Designing a minibinder against a bacterial HxlR family transcriptional regulator

Target, the HxlR family regulator: MAKSPPKPGKKVRSSESGRPIMALLDLLGRRWALRIIWELREGPLRFRGLQEASGGLSPTLLNQRLRELREADAVELTDKGYRLTKDGEELFVVLAPLNDWAEKWALRTSNNEVT

Starting binder: NEFLKKYYQEDVKAYKEVVNQYKEKKKQGKISEKQLSILKQLIEKVDELAEAVKNGDYDSAEEISILVDRIMAQ

Structure prediction before any mutation:
């Protein structure tokens, strides 16, 4: 049921080659994975705080996603809560413009439907 | 106060959902030794959390919540 977190050079459920970009896409394509990275952008959050920030996602799903992100070394647990690692912060920097693009894309689609 | 009580009651609820996930794995025979150890620790600490909330001891509730996060992260 639970799948191993993807890492570069490891066999993943959706990639037979171990190519790093495919492992990354598998990790980030898990439901809520991108949202969790986004919510940790401004510093550590405790489990419950992250659940609230994510709009109240299932605690069991949140726990599973955090474990996968920690195994990929994108997230770590500290005394102050869950935070992005150095690799996680670099990943967020790459992801932030993609989020901006998606926001603008959604506005263009919404305006076409309304008007 | 009522705001803090409700806040930490939601913590207890969320952690109990995780406990129930592990209990279901145990019932199905799909639980690893590490997960069984996590389950035993979670039951104990979530019960302590619930008791602290019942008693209005929100400083203890916060400290116990930190420990629960650590247990889940093993």
């Amino acid at each position: 049921m639970a799948k191993s977190p993807p890492k570069p050079g490891k066999k993943v459920r959706s990639s037979e080659s171990g190519r790093p970009i495919m492992a990354l896409l598998d990790l980030l394509g898990r439901r809520w994975a991108l949202r969790i990275i986004w919510e940790l952008r401004e510093g550590p959050l405790r489990f419950r705080g992250l659940q609230e920030a994510s709009g109240g996602l299932s605690p069991t799903l949140l726990n599973q996603r955090l474990r996968e992100l920690r195994e990929a070394d994108a997230v770590e647990l500290t005394d102050k809560g869950y935070r992005l690692t150095k690799d996680g912060e670099e990943l967020f920097v790459v992801l932030a413009p993609l989020n901006d693009w998606a926001e603008k894309w959604a506005l263009r689609t919404s305006n076409n439907e309304v008007t | 106060n009522e705001f803090l009580k409700k806040y930490y009651q939601e913590d207890v609820k969320a952690y109990k959902e995780v406990v129930n996930q592990y209990k279901e794995k145990k019932k199905q025979g799909k639980i690893s030794e590490k997960q069984l150890s996590i389950l035993k620790q979670l039951i104990e600490k979530v019960d302590e959390l619930a008791e602290a909330v019942k008693n209005g001891d929100y400083d203890s509730a916060e400290e116990i919540s930190i420990l629960v996060d650590r247990i889940m992260a093993q």

All structures and effects on binding described here were computed, not measured.

Round 1. The edits were K25F in the binder's first helix and R70F in its third. K25 had no steady target contact, while binder R70 lay against target L77 and formed a salt bridge with target D79. Together the edits left the design a stronger predicted binder, and it became the reference, the best design so far and the basis for further edits. F70 rested on target L77, T78 and D79, F25 made no lasting contact, and binder A73 left target L77. An aromatic ring probably suited this patch better than the salt bridge did, although neither edit was tested alone.

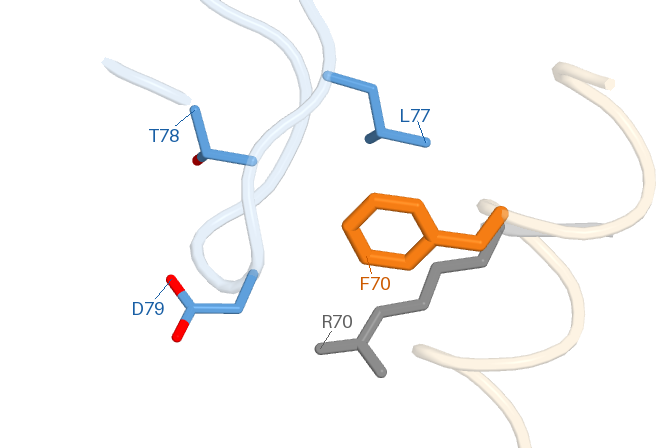
R70F beside target L77, T78 and D79, with the old side chain in gray, the new one in orange and target residues in blue. Only one of the repeated predictions is pictured each time, with dashes for its possible hydrogen bonds; the text goes by what most predictions agree on, which may be fewer bonds.

Round 2. Q21K and F70K replaced a glutamine that touched target T60 and the ring covering target L77 to D79. The variant was predicted to bind far less strongly than the reference and was dropped. It had no reliable pose from which to read contacts. Loss of the ring, a positive charge near target T60, or both could have been responsible.

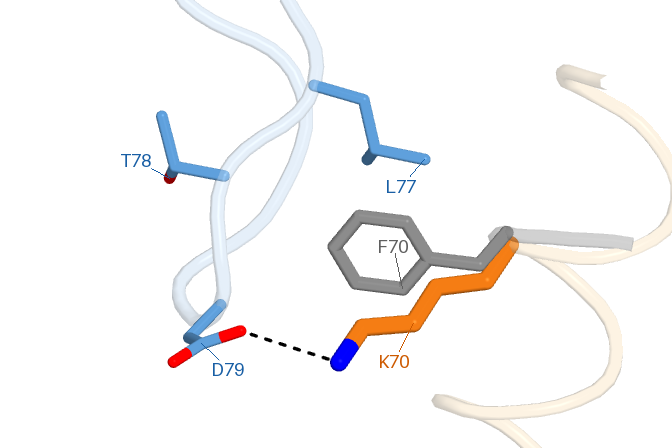
F70K with target L77, T78 and D79.

Round 3. E10D and D11Y changed neighbours in the first helix that both leaned on target R48, with D11 also forming a salt bridge to it. Our model suggested that the pair greatly hindered recognition of the target, so the reference stayed. The variant could not be placed with confidence. Removing the charge that paired with R48 was a plausible cause, but the shorter side chain at position 10 may have contributed.

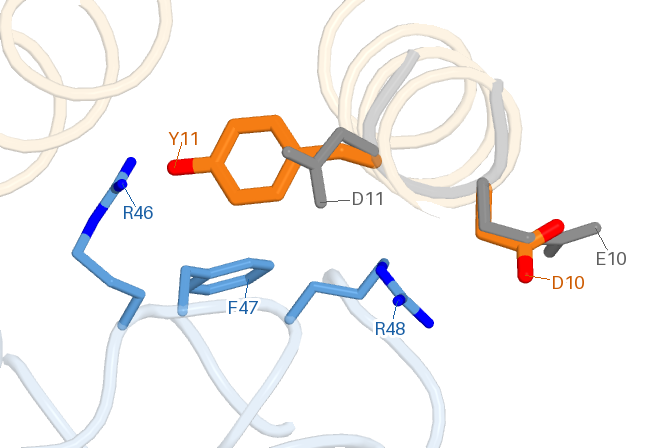
D11Y and E10D, with the variant laid onto the reference pose, near target R46, F47 and R48.

Round 4. Q21E alone turned the amide lying against target T60 into a carboxylate of nearly the same shape. The edit made for a stronger binder in the prediction and was carried forward. E21 hydrogen-bonded to target S58 and T60, including the T60 backbone, and sat against target P59 and T60. Binder Y22 and F25 now reached T60 too, and binder A14 met target R48. Binder E17, I66 and M72 lost their respective contacts with target P59, R46 and R67. The gain probably arose because a carboxylate accepts hydrogen bonds well from clustered hydroxyl and backbone NH groups.

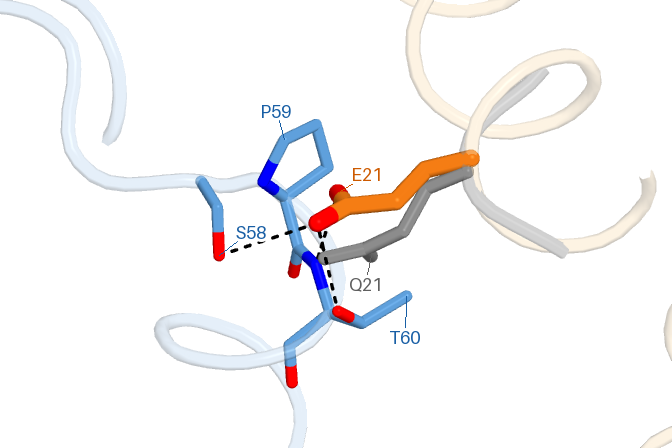
Q21E, with the old binder laid onto the new pose, beside target S58, P59 and T60.

Round 5. Y15Q and I66Y came together. Binder Y15 had hydrogen-bonded to target R46 and rested on target F47, while I66 in the third helix touched target D79. It seemed from the modelling that this variant bound far less strongly than the reference, and it was set aside. Q15 only grazed R46, whereas Y66 lay against target R46, D79 and K80. Binder E62 lost its salt bridge to R46, and binder E10 and D69 came away from target R48 and L77, respectively. Removing one ring and adding another probably disturbed the arrangement around R46.

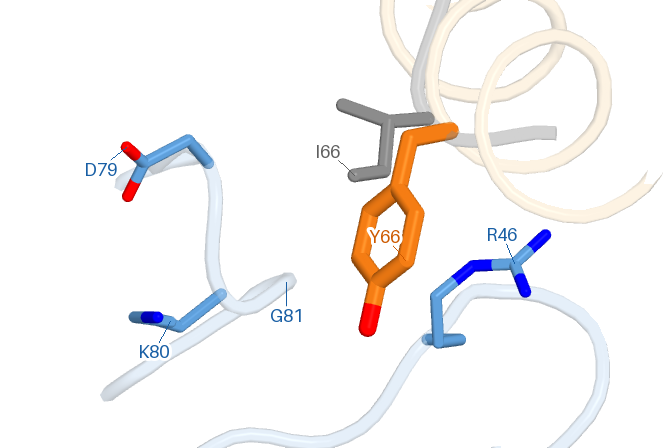
I66Y with target R46, D79, K80 and G81.

Round 6. E62K and M72K put lysines into the third helix. E62 had formed a salt bridge with target R46, and M72 had nestled against target F47 while its backbone hydrogen-bonded to target N63. Our model suggested that the edits severely impaired recognition, and the reference was kept. No dependable pose emerged. Either edit could have been costly, since one reversed a charge facing an arginine and the other put a charge at a hydrophobic contact.

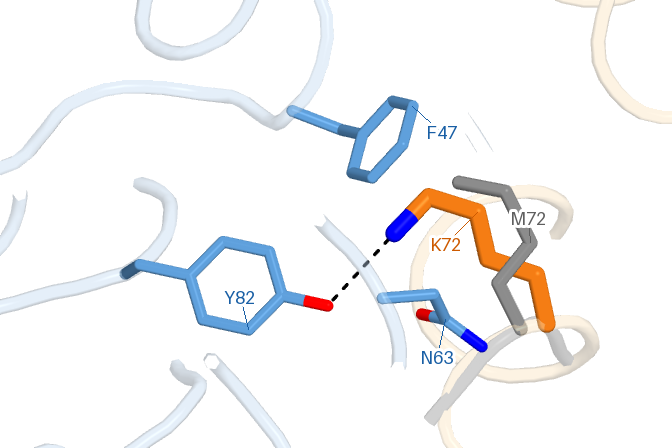
M72K with target F47, N63 and Y82.

Round 7. D11L, F70I and M72T altered the binder's salt bridge to target R48, its ring on target L77 to D79, and its methionine against target F47. They left the design a far weaker predicted binder than the reference and were discarded. Its placement on the target was uncertain. The lost charge and the smaller, branched side chains at 70 and 72 may all have mattered.

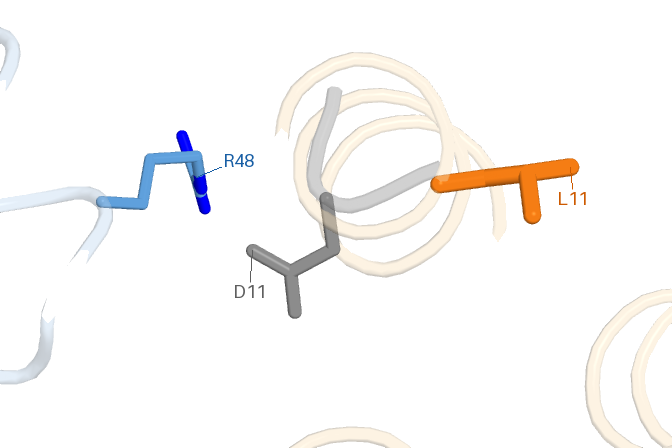
D11L, with the variant laid onto the reference pose, next to target R48.

Round 8. E21I and I66N replaced the glutamate bonded to target S58 and T60 and the isoleucine touching target D79. The variant appeared in the calculation to bind much less strongly than the reference, which stood. The model found no convincing pose. An isoleucine side chain cannot make the glutamate's hydrogen bonds, which offered a likely explanation, though the effect of I66N could not be separated.

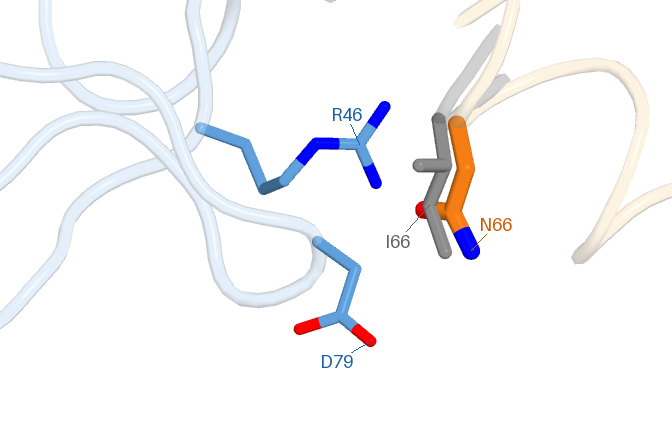
I66N, with the variant laid onto the reference pose, near target R46 and D79.

Round 9. V18I, E21Y and F70E were combined. V18 had touched target P59, E21 had engaged target S58 to T60, and F70 had covered target L77 to D79. Our model indicated that the combination strongly hindered recognition, and it was not kept. Without a trustworthy pose, the reasons remained guesses: larger side chains may have crowded the region around P59, and E70 may have been repelled by target D79.

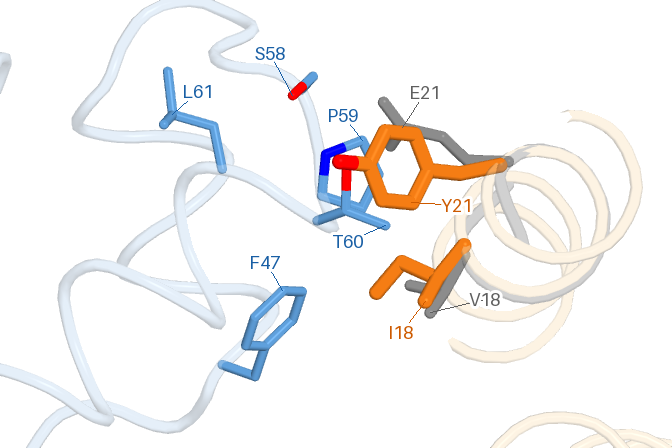
E21Y and V18I, with the variant laid onto the reference pose, among target F47, S58, P59, T60 and L61.

Round 10. E10F, I66L and F70W changed residues that rested on target R48, D79 and the L77 to D79 stretch, respectively. The edits left a binder expected to be far weaker, and the reference was unchanged. No pose was secure enough to explain this. Tryptophan may have been too large for the site that phenylalanine occupied, but either of the other edits could equally have been the cause.

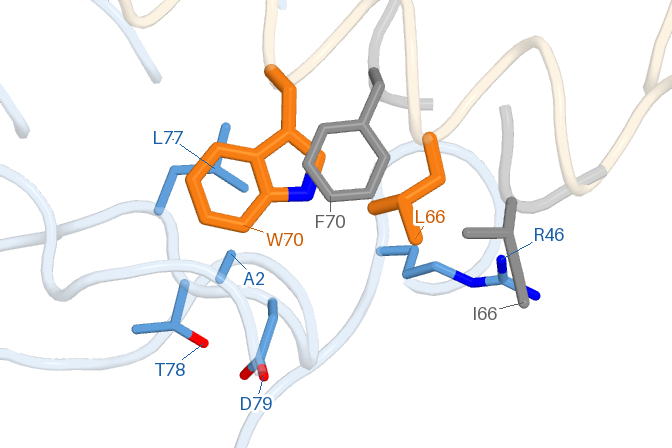
F70W and I66L with target A2, R46, L77, T78 and D79.

Round 11. E21H, F25L and M72T replaced the hydrogen-bonding partner of target S58 and T60, a ring against target T60, and the methionine on target F47. This variant was computed to bind far less strongly than the reference and was dropped. Its position on the target was unresolved. It shared the loss of E21 with round 8 and M72T with round 7, which cast suspicion on both without isolating either or clearing F25L.

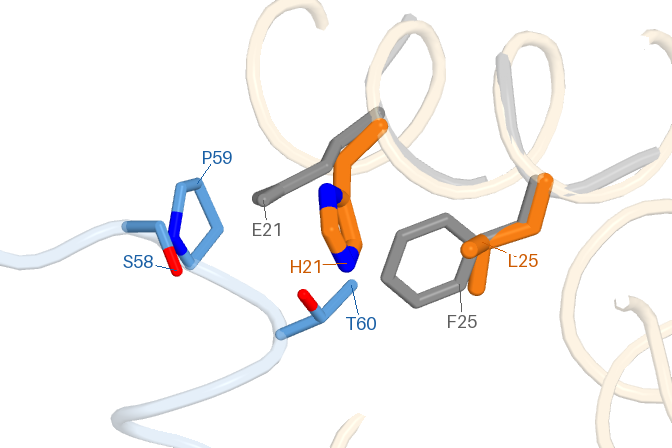
E21H and F25L, with the variant laid onto the reference pose, beside target S58, P59 and T60.

Round 12. F70V and Q74G shrank the side chain lying across target L77, T78 and D79 and the binder's last residue, which only brushed target R67. Our model suggested that the edits hindered recognition, so the reference remained. V70 scarcely reached L77, and G74 had no stable contact. Valine was probably too short to cover the patch, though the flexibility of glycine may also have played a part.

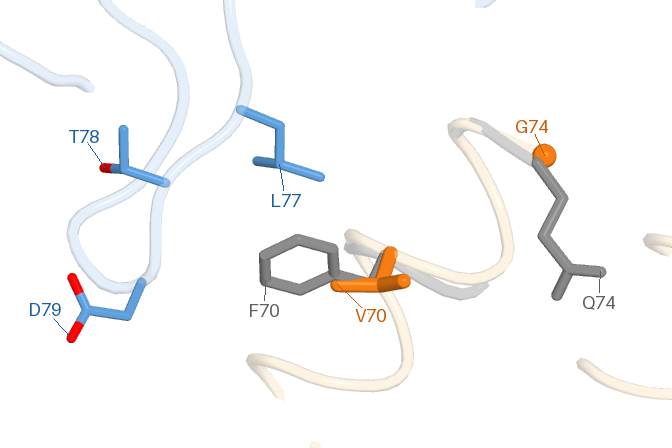
F70V and Q74G with target L77, T78 and D79.

Round 13. E10K and V18A changed first-helix residues that touched target R48 and P59, respectively. The pair left the design a stronger predicted binder, and it became the reference. K10 still lay against R48 and A18 against P59, while binder E17 regained contact with P59 and binder Y7 stopped packing against R48. The smaller alanine may have let the helix settle more comfortably on the proline, but the edits were not separated. The contacts did not explain why a lysine was tolerated beside an arginine.

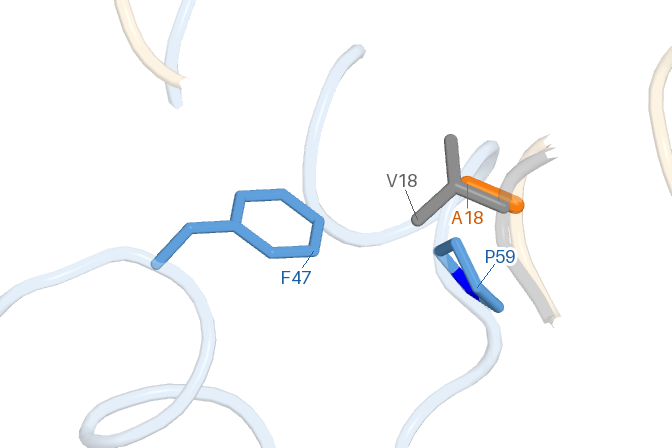
V18A with target F47 and P59.

Round 14. E63K, V68A and M72L all fell in the third helix. Binder E63 and V68 had no persistent target contact, while M72 touched target F47 and N63 and hydrogen-bonded to N63 through its backbone. It seemed from the prediction that the variant bound more strongly than the reference, which it replaced. L72 kept the F47 contact and the backbone bond, K63 and A68 stayed clear of the target, and binder Y15 no longer rested on F47. These contacts gave no clear reason for the gain. Leucine and alanine both favor helices, so a steadier helix was one possibility.

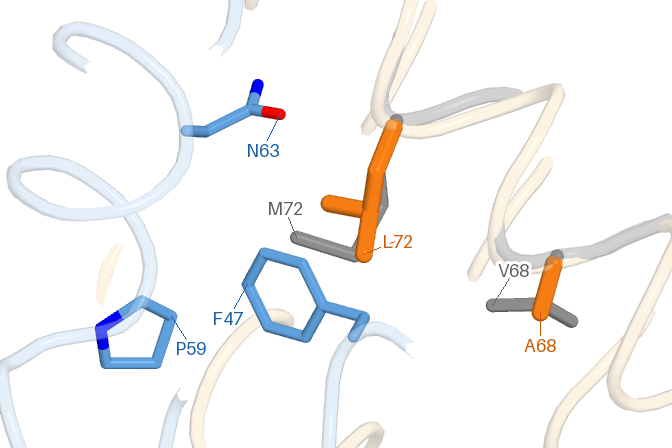
M72L and V68A with target F47, P59 and N63.

Round 15. The edits were Y7Q, E17F and I38Q. The backbone of Y7 had hydrogen-bonded to target R48, E17 had hydrogen-bonded to target Q51 and touched target P59, and I38 in the second helix had just reached target R67. Our model suggested that the set greatly hindered recognition, and it was discarded. Q7 made only glancing contact with R48, F17 lay on target S58 and P59 without the Q51 bond, and Q38 had no steady partner. Binder K10 traded R48 for a salt bridge with target E52, binder Y15 lost its bond to target R46, and binder Y22 left target T60. The first helix may have shifted, with no single edit clearly responsible.

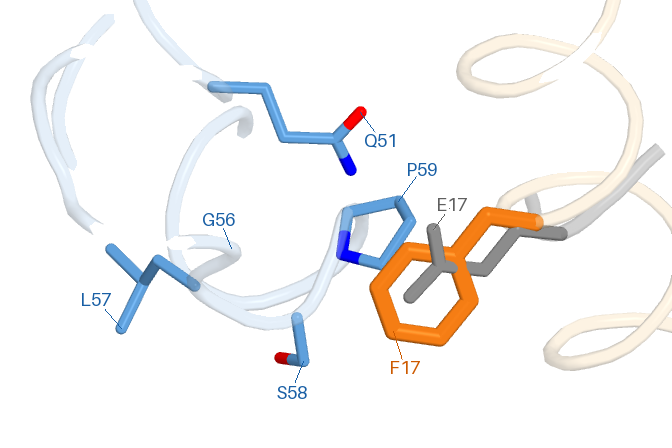
E17F with target Q51, G56, L57, S58 and P59.

Round 16. E17L and S65Q replaced the glutamate contacting target Q51 and P59 and a third-helix serine that shared a backbone hydrogen bond with target R46. They left the design a weaker predicted binder than the reference and were not kept. L17 still touched P59 but could not bond to Q51. Q65 hydrogen-bonded to R46 and lay against it, while binder Y15 lost its hydrogen bond and binder D69 its salt bridge to that arginine. The glutamine may have displaced better partners, and the missing Q51 bond may have added to the cost.

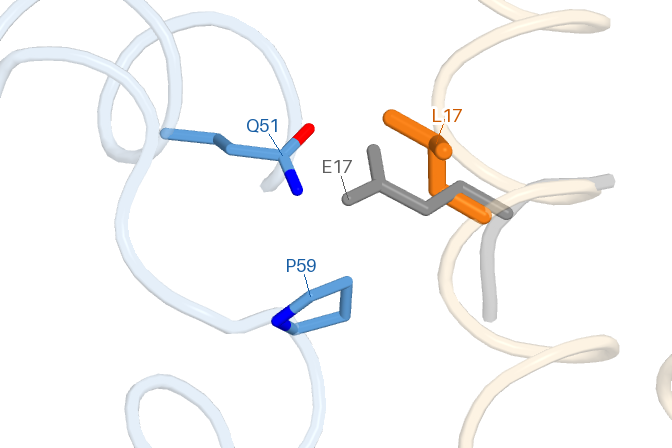
E17L with target Q51 and P59.

The best design overall came from round 14 and carried E10K, V18A, Q21E, K25F, E63K, V68A, R70F and M72L. It was predicted to bind far better than the starting binder, and its interface was modelled with confidence.

Final binder: NEFLKKYYQKDVKAYKEAVNEYKEFKKQGKISEKQLSILKQLIEKVDELAEAVKNGDYDSAEKISILADFILAQ

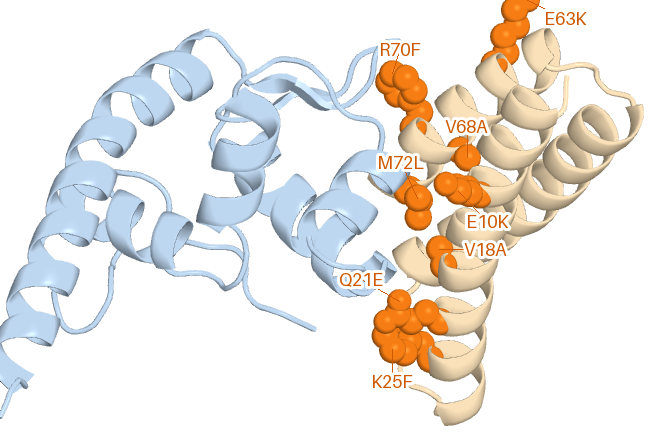
The whole final complex, with the target in pale blue, the binder in pale orange and side chains that differ from the start as orange spheres.

The predictions favored a binder that met this target mainly with its first and third helices. On the first, the clearest preference was for glutamate at 21, hydrogen-bonding to target S58 and T60, since Q21E was the only edit tested alone. Binder Y22 and F25 added aromatic contacts with T60, a small A18 sat on target P59, and E17 bonded to target Q51. The target's arginines were met by acidic and polar groups: binder D11 at target R48, and binder Y15, E62 and D69 at target R46. On the third helix, the favored designs had phenylalanine at 70 over target L77 and T78, isoleucine at 66 against target D79, and a hydrophobic leucine or methionine at 72 against target F47.

The predictions disfavored variants with lysine, isoleucine, tyrosine or histidine at binder position 21, any tested replacement of F70 or I66, lysine or threonine at 72, or a hydrophobic residue at 11 or 17. They also disfavored variants that disturbed the partners of target R46, even when new contacts formed there. Each of these edits came with others, so they are cautions about combinations and only tentative guides to single positions.